Designing a nanobody against a bacterial MmcQ/YjbR family protein

The target is a bacterial DNA-binding protein of the MmcQ/YjbR family, and the binder is a nanobody, numbered sequentially along its chain. All structures and outcomes here are model predictions, not experimental results.

Target: MARAGRCRCRPGRVQAGCRVSARGSPPLDRALVNLSTARRLALSLPDVTEEDHHGRPSFRVRGRIFATVPDQEHLNIFIEPMDVDGVVRLDPDVFAPVMWGQEVKGVRVHLPRASSVMVRDLLTAAWRRKAPKRGR

Starting design: DVQLQASGGGSVQAGGSLRLSCVASQNTISDYILGWYRQVPGSQRERVALIFGSIILLAGSVEGRFTISRDNAKNSIYLQMNNLKPEDSAVYYCRADNDRDYWGQGTQVTVSS

Predicted complex (target, then binder):
């Protein structure tokens, strides 16, 4: 089995969490994420519950959904819609837009190809978007 | 509460550079979602750069020219802007988000051709 080098980092504009593959690929090591890990990360955030959403698990903060589980290999994370395109550009093999009708609602994460740090950070961002904010 | 003070704006010729700074008044910002936004009068505020945890997002229009960074010891975030273009002219706002969404007061950047 060839490691089929995927994304390898190059000097320049590659940002954290994105690695660009080049010729002569180096070993690709990363902390793989499965659904159990993603669930643990989501539930570690304050005031989070896991509830059913149309026959699939959802993660909610005080009743508001910030993530859902469409299948065993993916997680939908409802970050700010304006940030979705940027996240997808980080690694289109890992991230894709989530559409509800014609509205972009978040990012779909392919967990086996994502890092646990990236999943945690995205879950945290979505959680903060939905969590109650302190008023003035 | 966190108060954000933005600075470093000014006027430069196209091709020039500026470094924007945003200093938080209290507490560490290590747990915050941090960013820079810009707004031209009559337009919506546009996201320029975000940093949260391990993830850095840049708007496509500034990739290769702008860099966002933070210094947790100084409670500061920065936007290094290189190879500036007239279309980069705007008021730039820093943002920090945790349990509340905090915005700086803005700093004007003007790039002349």
């Amino acid at each position: 089995m060839a490691r089929a080098g995927r994304c390898r980092c190059r000097p320049g504009r590659v940002q954290a969490g994105c690695r660009v593959s080049a010729r002569g690929s180096p070993p690709l090591d990363r902390a793989l994420v499965n659904l159990s890990t993603a669930r643990r990360l989501a539930l570690s955030l304050p005031d989070v519950t896991e509830e059913d959403h149309h026959g699939r698990p959802s993660f909610r903060v005080r009743g508001r959904i910030f993530a859902t589980v469409p299948d065993q290999e993916h997680l939908n994370i409802f970050i700010e819609p304006m940030d979705v395109d940027g996240v997808v550009r980080l690694d289109p093999d890992v991230f894709a837009p989530v559409m509800w009708g014609q509205e972009v609602k978040g990012v779909r994460v392919h967990l086996p190809r994502a890092s646990s740090v990236m999943v945690r950070d995205l879950l945290t961002a979505a959680w903060r978007r939905k969590a109650p904010k302190r008023g003035r | 509460d966190v108060q954000l003070q933005a600075s470093g704006g000014g006027s430069v010729q196209a091709g020039g550079s500026l470094r924007l700074s945003c200093v938080a008044s209290q507490n560490t910002i290590s747990d915050y979602i941090l960013g820079w936004y810009r707004q031209v009068p009559g337009s919506q505020r546009e996201r320029v750069a975000l940093i949260f945890g391990s993830i850095i997002l840049l708007a496509g229009s500034v990739e290769g020219r702008f860099t966002i960074s933070r210094d947790n010891a100084k409670n500061s975030i920065y936007l290094q802007m290189n190879n500036l273009k007239p279309e980069d002219s705007a008021v730039y706002y820093c943002r920090a988000d945790n349990d509340r969404d905090y915005w700086g007061q803005g700093t004007q950047v003007t790039v002349s051709s």

The binder's CDR2 lies against target helices, with F52 and I55 near target D121 and L57 on target D83, G86, V87 and L90. CDR1 meets target A125 and R128, while CDR3 reaches the loop carrying target K133 and R134. Each candidate is made from, and compared with, the best design so far, called the reference.

Does D31M+D97G+R100L reduce predicted affinity for the target? Prediction: yes, greatly. In the reference, the backbone of binder D31 hydrogen-bonds to target R128, D97 forms a salt bridge with target K133, and R100 rests on target R134. The candidate has no reliable pose. Losing the salt bridge may matter, but the substitutions cannot be judged separately.

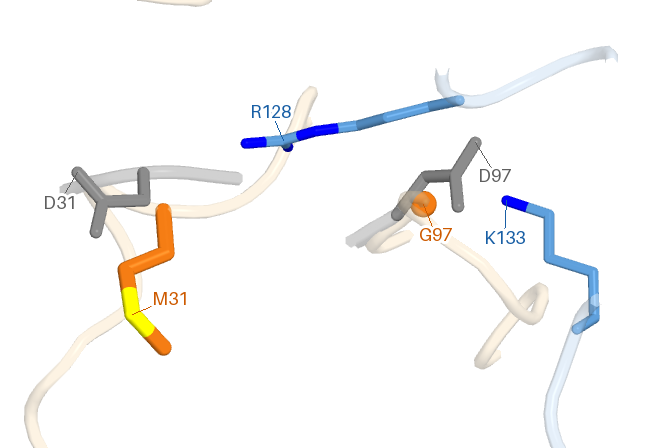
D31M+D97G overlaid on the reference pose near target R128 and K133, with old side chains gray, new ones orange and target residues blue. Each close-up shows one of several predicted models, with close polar atoms joined by dashes; the discussion ignores those that don't recur across predictions.

Is I33V+L57R+L58V expected to be deleterious to binding? Prediction: yes, severely, and the model cannot place the binder with confidence. Binder I33 normally touches target A125 and R128, and the L58 backbone bonds to target R89. A plausible culprit is L57R, which brings charge to the largely nonpolar patch at target G86, V87 and L90.

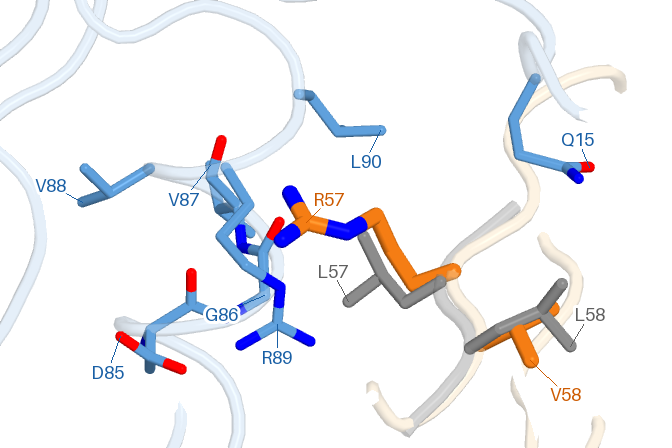
L57R+L58V overlaid on the reference pose, with target G86, V87, R89 and L90.

What does L57K alone do to the modelled bound state? Prediction: it is strongly destabilised. Again no dependable pose emerges. Although target D83 is nearby, lysine apparently cannot replace leucine's hydrophobic contact with V87 and L90, which fits the arginine result.

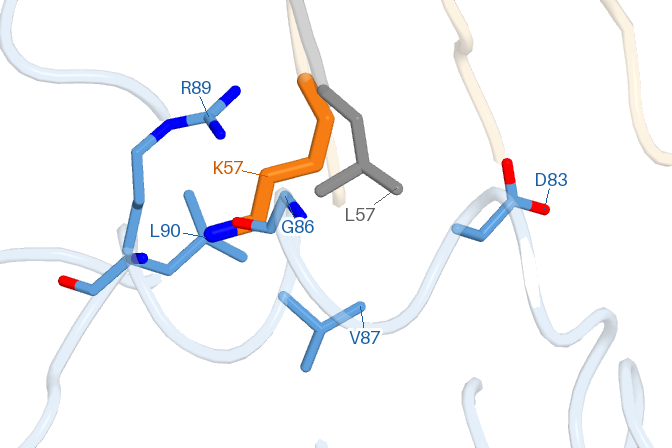
L57K overlaid on the reference pose, with target D83, G86, V87 and L90.

Does the G53R variant gain or lose predicted affinity? Prediction: it loses a great deal. Binder G53 only grazes target D121, whereas the arginine forms a salt bridge with target D83 in a different pose. The original arrangement may lack room for a large side chain here.

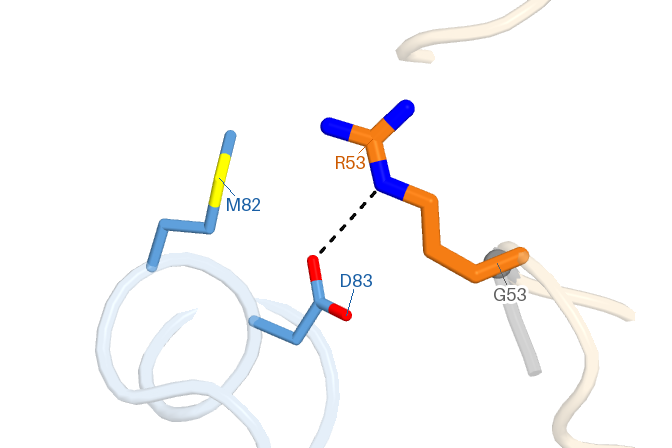
G53R near target M82 and D83, with the reference binder overlaid on the new pose.

Is computed binding diminished in L50G+N98R+R100L? Prediction: no, it is about the same, so the reference stays. Binder position 50 gives up a faint contact with target D83. R98 keeps the backbone bond to target K133 but leaves R128, while L100 lies against target R134 and G135. Binder R47 gains a salt bridge with target E80, so gains and losses may cancel.

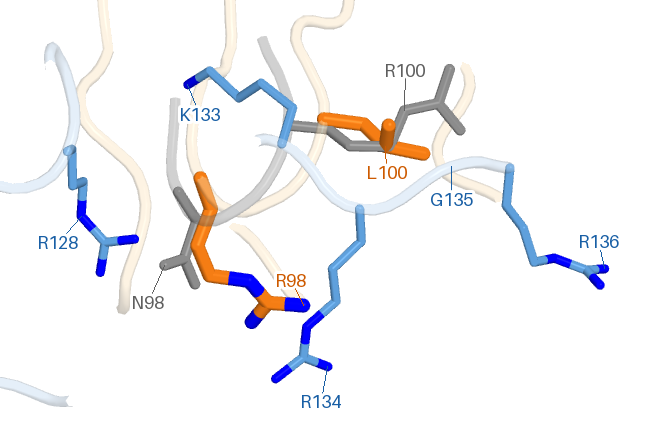
N98R+R100L with target R128, K133, R134 and G135.

What is the call on F52L+S54N+I55L: keep, cut or indifferent? Prediction: cut; binding worsens. Binder L52 still contacts target D121 and A125, and L55 adds target M118 to its contacts with D121 and L122. N54 reaches target V117 but loses serine's side-chain hydrogen bond to D121, one possible cause.

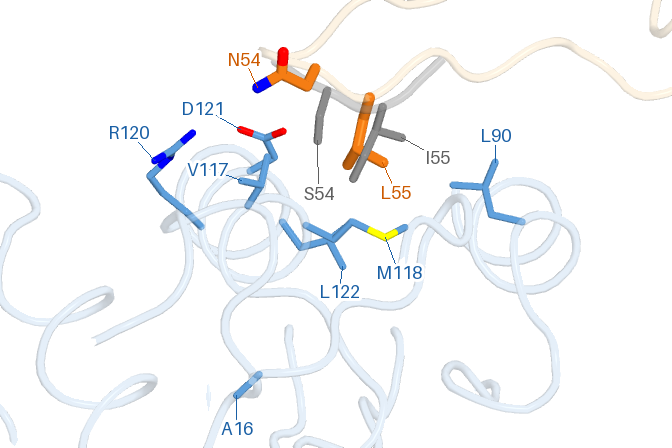
S54N+I55L with target V117, M118, D121 and L122.

Does L58Y lower the binder's predicted affinity? Prediction: no, it raises it, and this candidate becomes the reference. Tyrosine, like leucine, bonds through its backbone to target R89, so the contacts do not explain the gain.

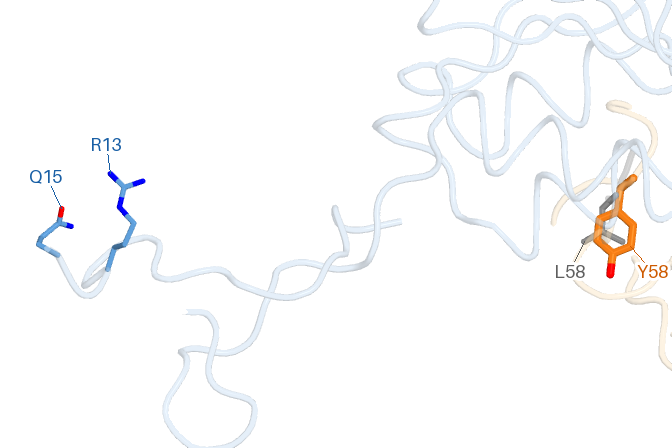
L58Y with target R13 and Q15.

Is F52Y+S54D+Y58L deleterious to modelled binding? Prediction: yes, very much so, with no credible pose. Binder F52 now lies across target D121, T124, A125 and R128, and tyrosine adds a polar hydroxyl there. S54D replaces a hydrogen-bond partner of target D121 with a like charge, and Y58L undoes the previous gain. Each could contribute.

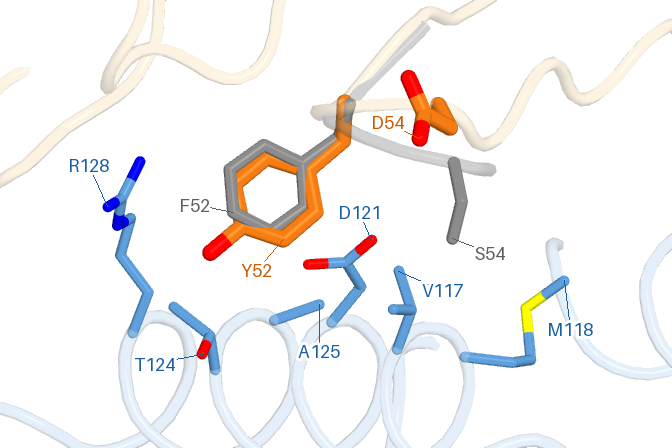
F52Y+S54D overlaid on the reference pose, with target D121, T124, A125 and R128.

How would you characterise the effect of F52E+D99E+R100Q on the computed complex? Prediction: it is greatly destabilised, and the binder's placement becomes uncertain. Binder D99 and R100 both contact target R134 in the reference, D99 through a salt bridge that glutamate could in principle keep. F52E looks harsher, putting an acid beside target D121 and A125, though it is not tested alone.

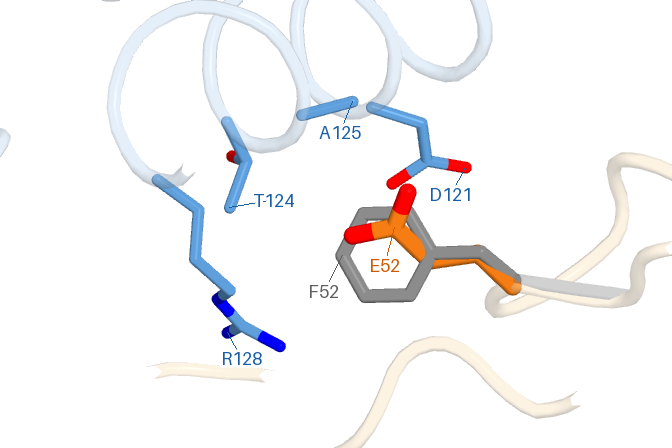
F52E overlaid on the reference pose, with target D121, T124, A125 and R128.

Is T28S+F52M+D99F predicted to gain or lose affinity? Prediction: it gains, and all three substitutions carry forward. Binder position 28 has no lasting target contact either way, and M52 keeps only the contact with target A125. F99 trades the salt bridge and backbone bond with target R134 for packing against W127, R128 and A131. Binder D97 and N98 release target K133, while N98 bonds to R128, R95 pairs with target E80 and I55 reaches target M118. The new nonpolar burial may outweigh the lost polar links.

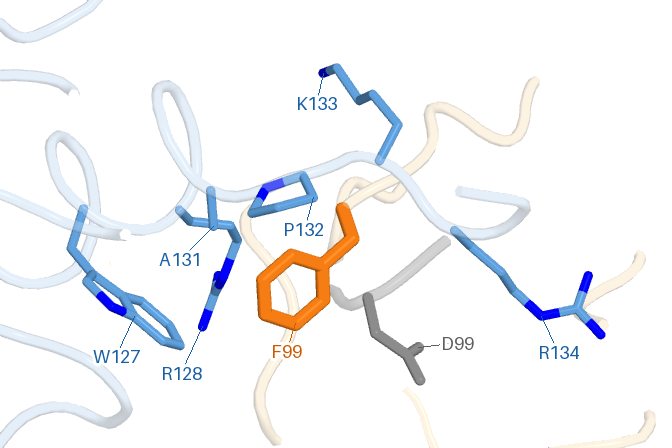
D99F with target W127, R128, A131 and R134.

Is predicted binding diminished in I33M+G53D+N98H? Prediction: yes, it is. Binder M33 extends from target A125 to R128, and H98 bonds to R128 through its backbone instead of its side chain. D53 makes a backbone bond to target D121 but brings a like charge close to it. That repulsion may contribute, as may the loss of the binder's Y58 bond to target R89 and R95 bridge to target E80.

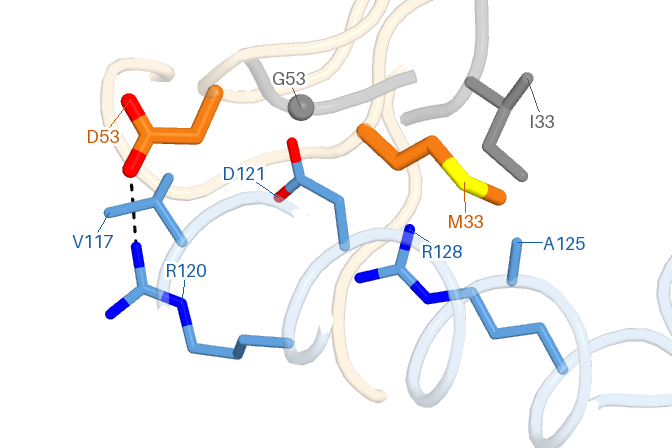
I33M+G53D with target D121, A125 and R128.

Would you keep R100G, cut it or be indifferent? Prediction: indifferent; binding is essentially flat, and the reference stands. Neither arginine nor glycine holds a steady contact with the target, suggesting that this side chain matters little here.

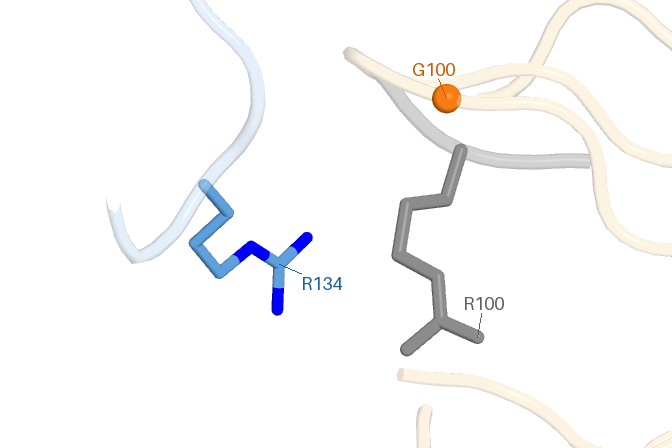
R100G with target R134.

Does S54N by itself reduce computed affinity? Prediction: yes, sharply. This time the binder's asparagine keeps serine's backbone and side-chain bonding to target D121, and it also touches V117. The contacts do not account for the drop, though both asparagine candidates are consistent with a site that prefers a smaller residue.

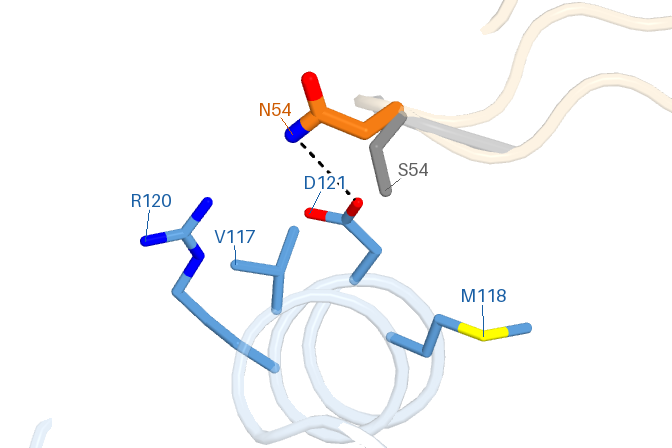
S54N with target V117, M118, R120 and D121.

Is F99Y deleterious to predicted binding? Prediction: yes, strongly. The binder's ring stays on target W127 but leaves R128 and A131 and meets P46, while binder I55 loses contact with target D121. The added hydroxyl probably prevents the ring from seating as phenylalanine does.

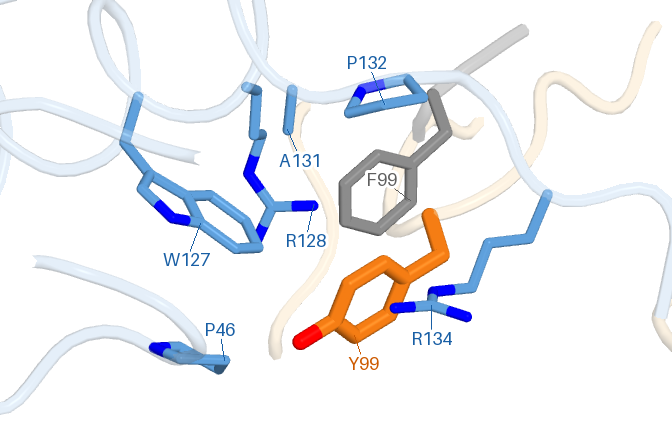
F99Y with target P46, W127, R128 and A131.

How does I33L+L50N+I55L affect the modelled bound state? Prediction: it is destabilised. Binder L33 adds target R128, N50 hydrogen-bonds to target D83 where leucine packed, and L55 adds target L90. However, binder D31 loses its backbone bond to R128, and L57 loses target G86. The new side chains may unsettle their neighbours, but no single cause can be picked out.

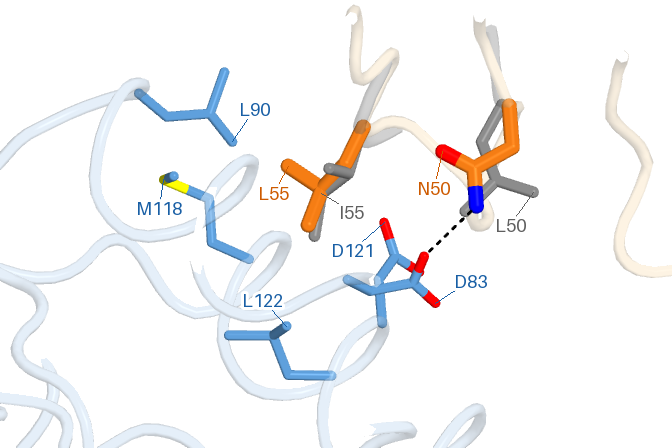
L50N+I55L with target D83, L90, M118, D121 and L122.

Does L50K+L57I+F99M gain or lose computed affinity? Prediction: it gains, and becomes the reference. Binder K50 keeps leucine's contact with target D83 and adds salt bridges to E80 and D83, a natural match for this acidic spot. I57 retains target G86, V87 and L90 and also touches D83. M99 holds target W127 and A131, exchanging R128 for R134. The chemistry suits each site, although the credit cannot be divided.

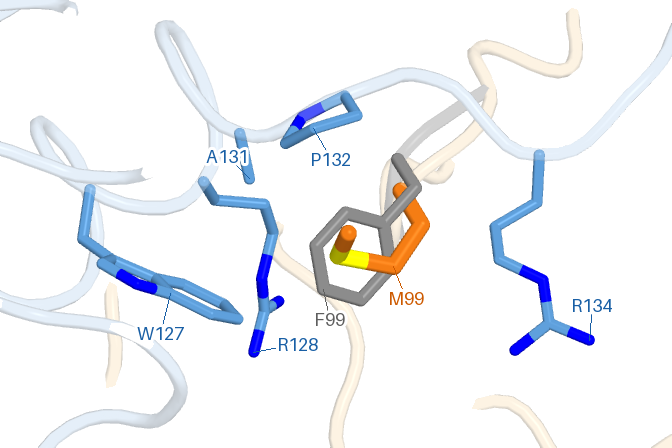
F99M with target W127, R128, A131 and R134.

That candidate is the best overall. It carries T28S+L50K+F52M+L57I+L58Y+D99M, has a confidently modelled interface, and is predicted to bind far better than the starting design.

Final design: DVQLQASGGGSVQAGGSLRLSCVASQNSISDYILGWYRQVPGSQRERVAKIMGSIIIYAGSVEGRFTISRDNAKNSIYLQMNNLKPEDSAVYYCRADNMRDYWGQGTQVTVSS

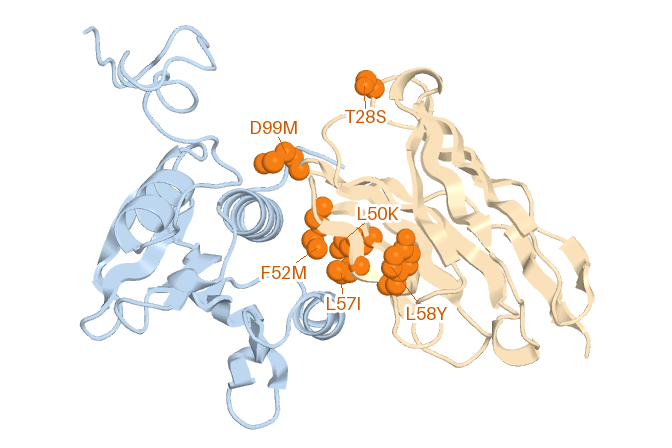
The whole final complex, with the target pale blue, the binder pale orange and side chains that differ from the start as orange spheres.

The predictions favor hydrophobic binder side chains on the target's nonpolar patches: isoleucine or leucine at 57 for V87 and L90, isoleucine at 55 for M118 and L122, I33 and M52 for A125, and methionine or phenylalanine at 99 for W127 and A131. The best design meets the acidic target residues E80, D83 and D85 with binder R47, K50 and R95. The predictions also favor serine at binder position 54 for bonding to target D121, glycine at 53 and tyrosine at 58, while position 100 appears tolerant. They argue against positive charge at 57, arginine at 53, asparagine at 54 and tyrosine at 99, and, less certainly, against acidic side chains at 52 to 54 beside target D121.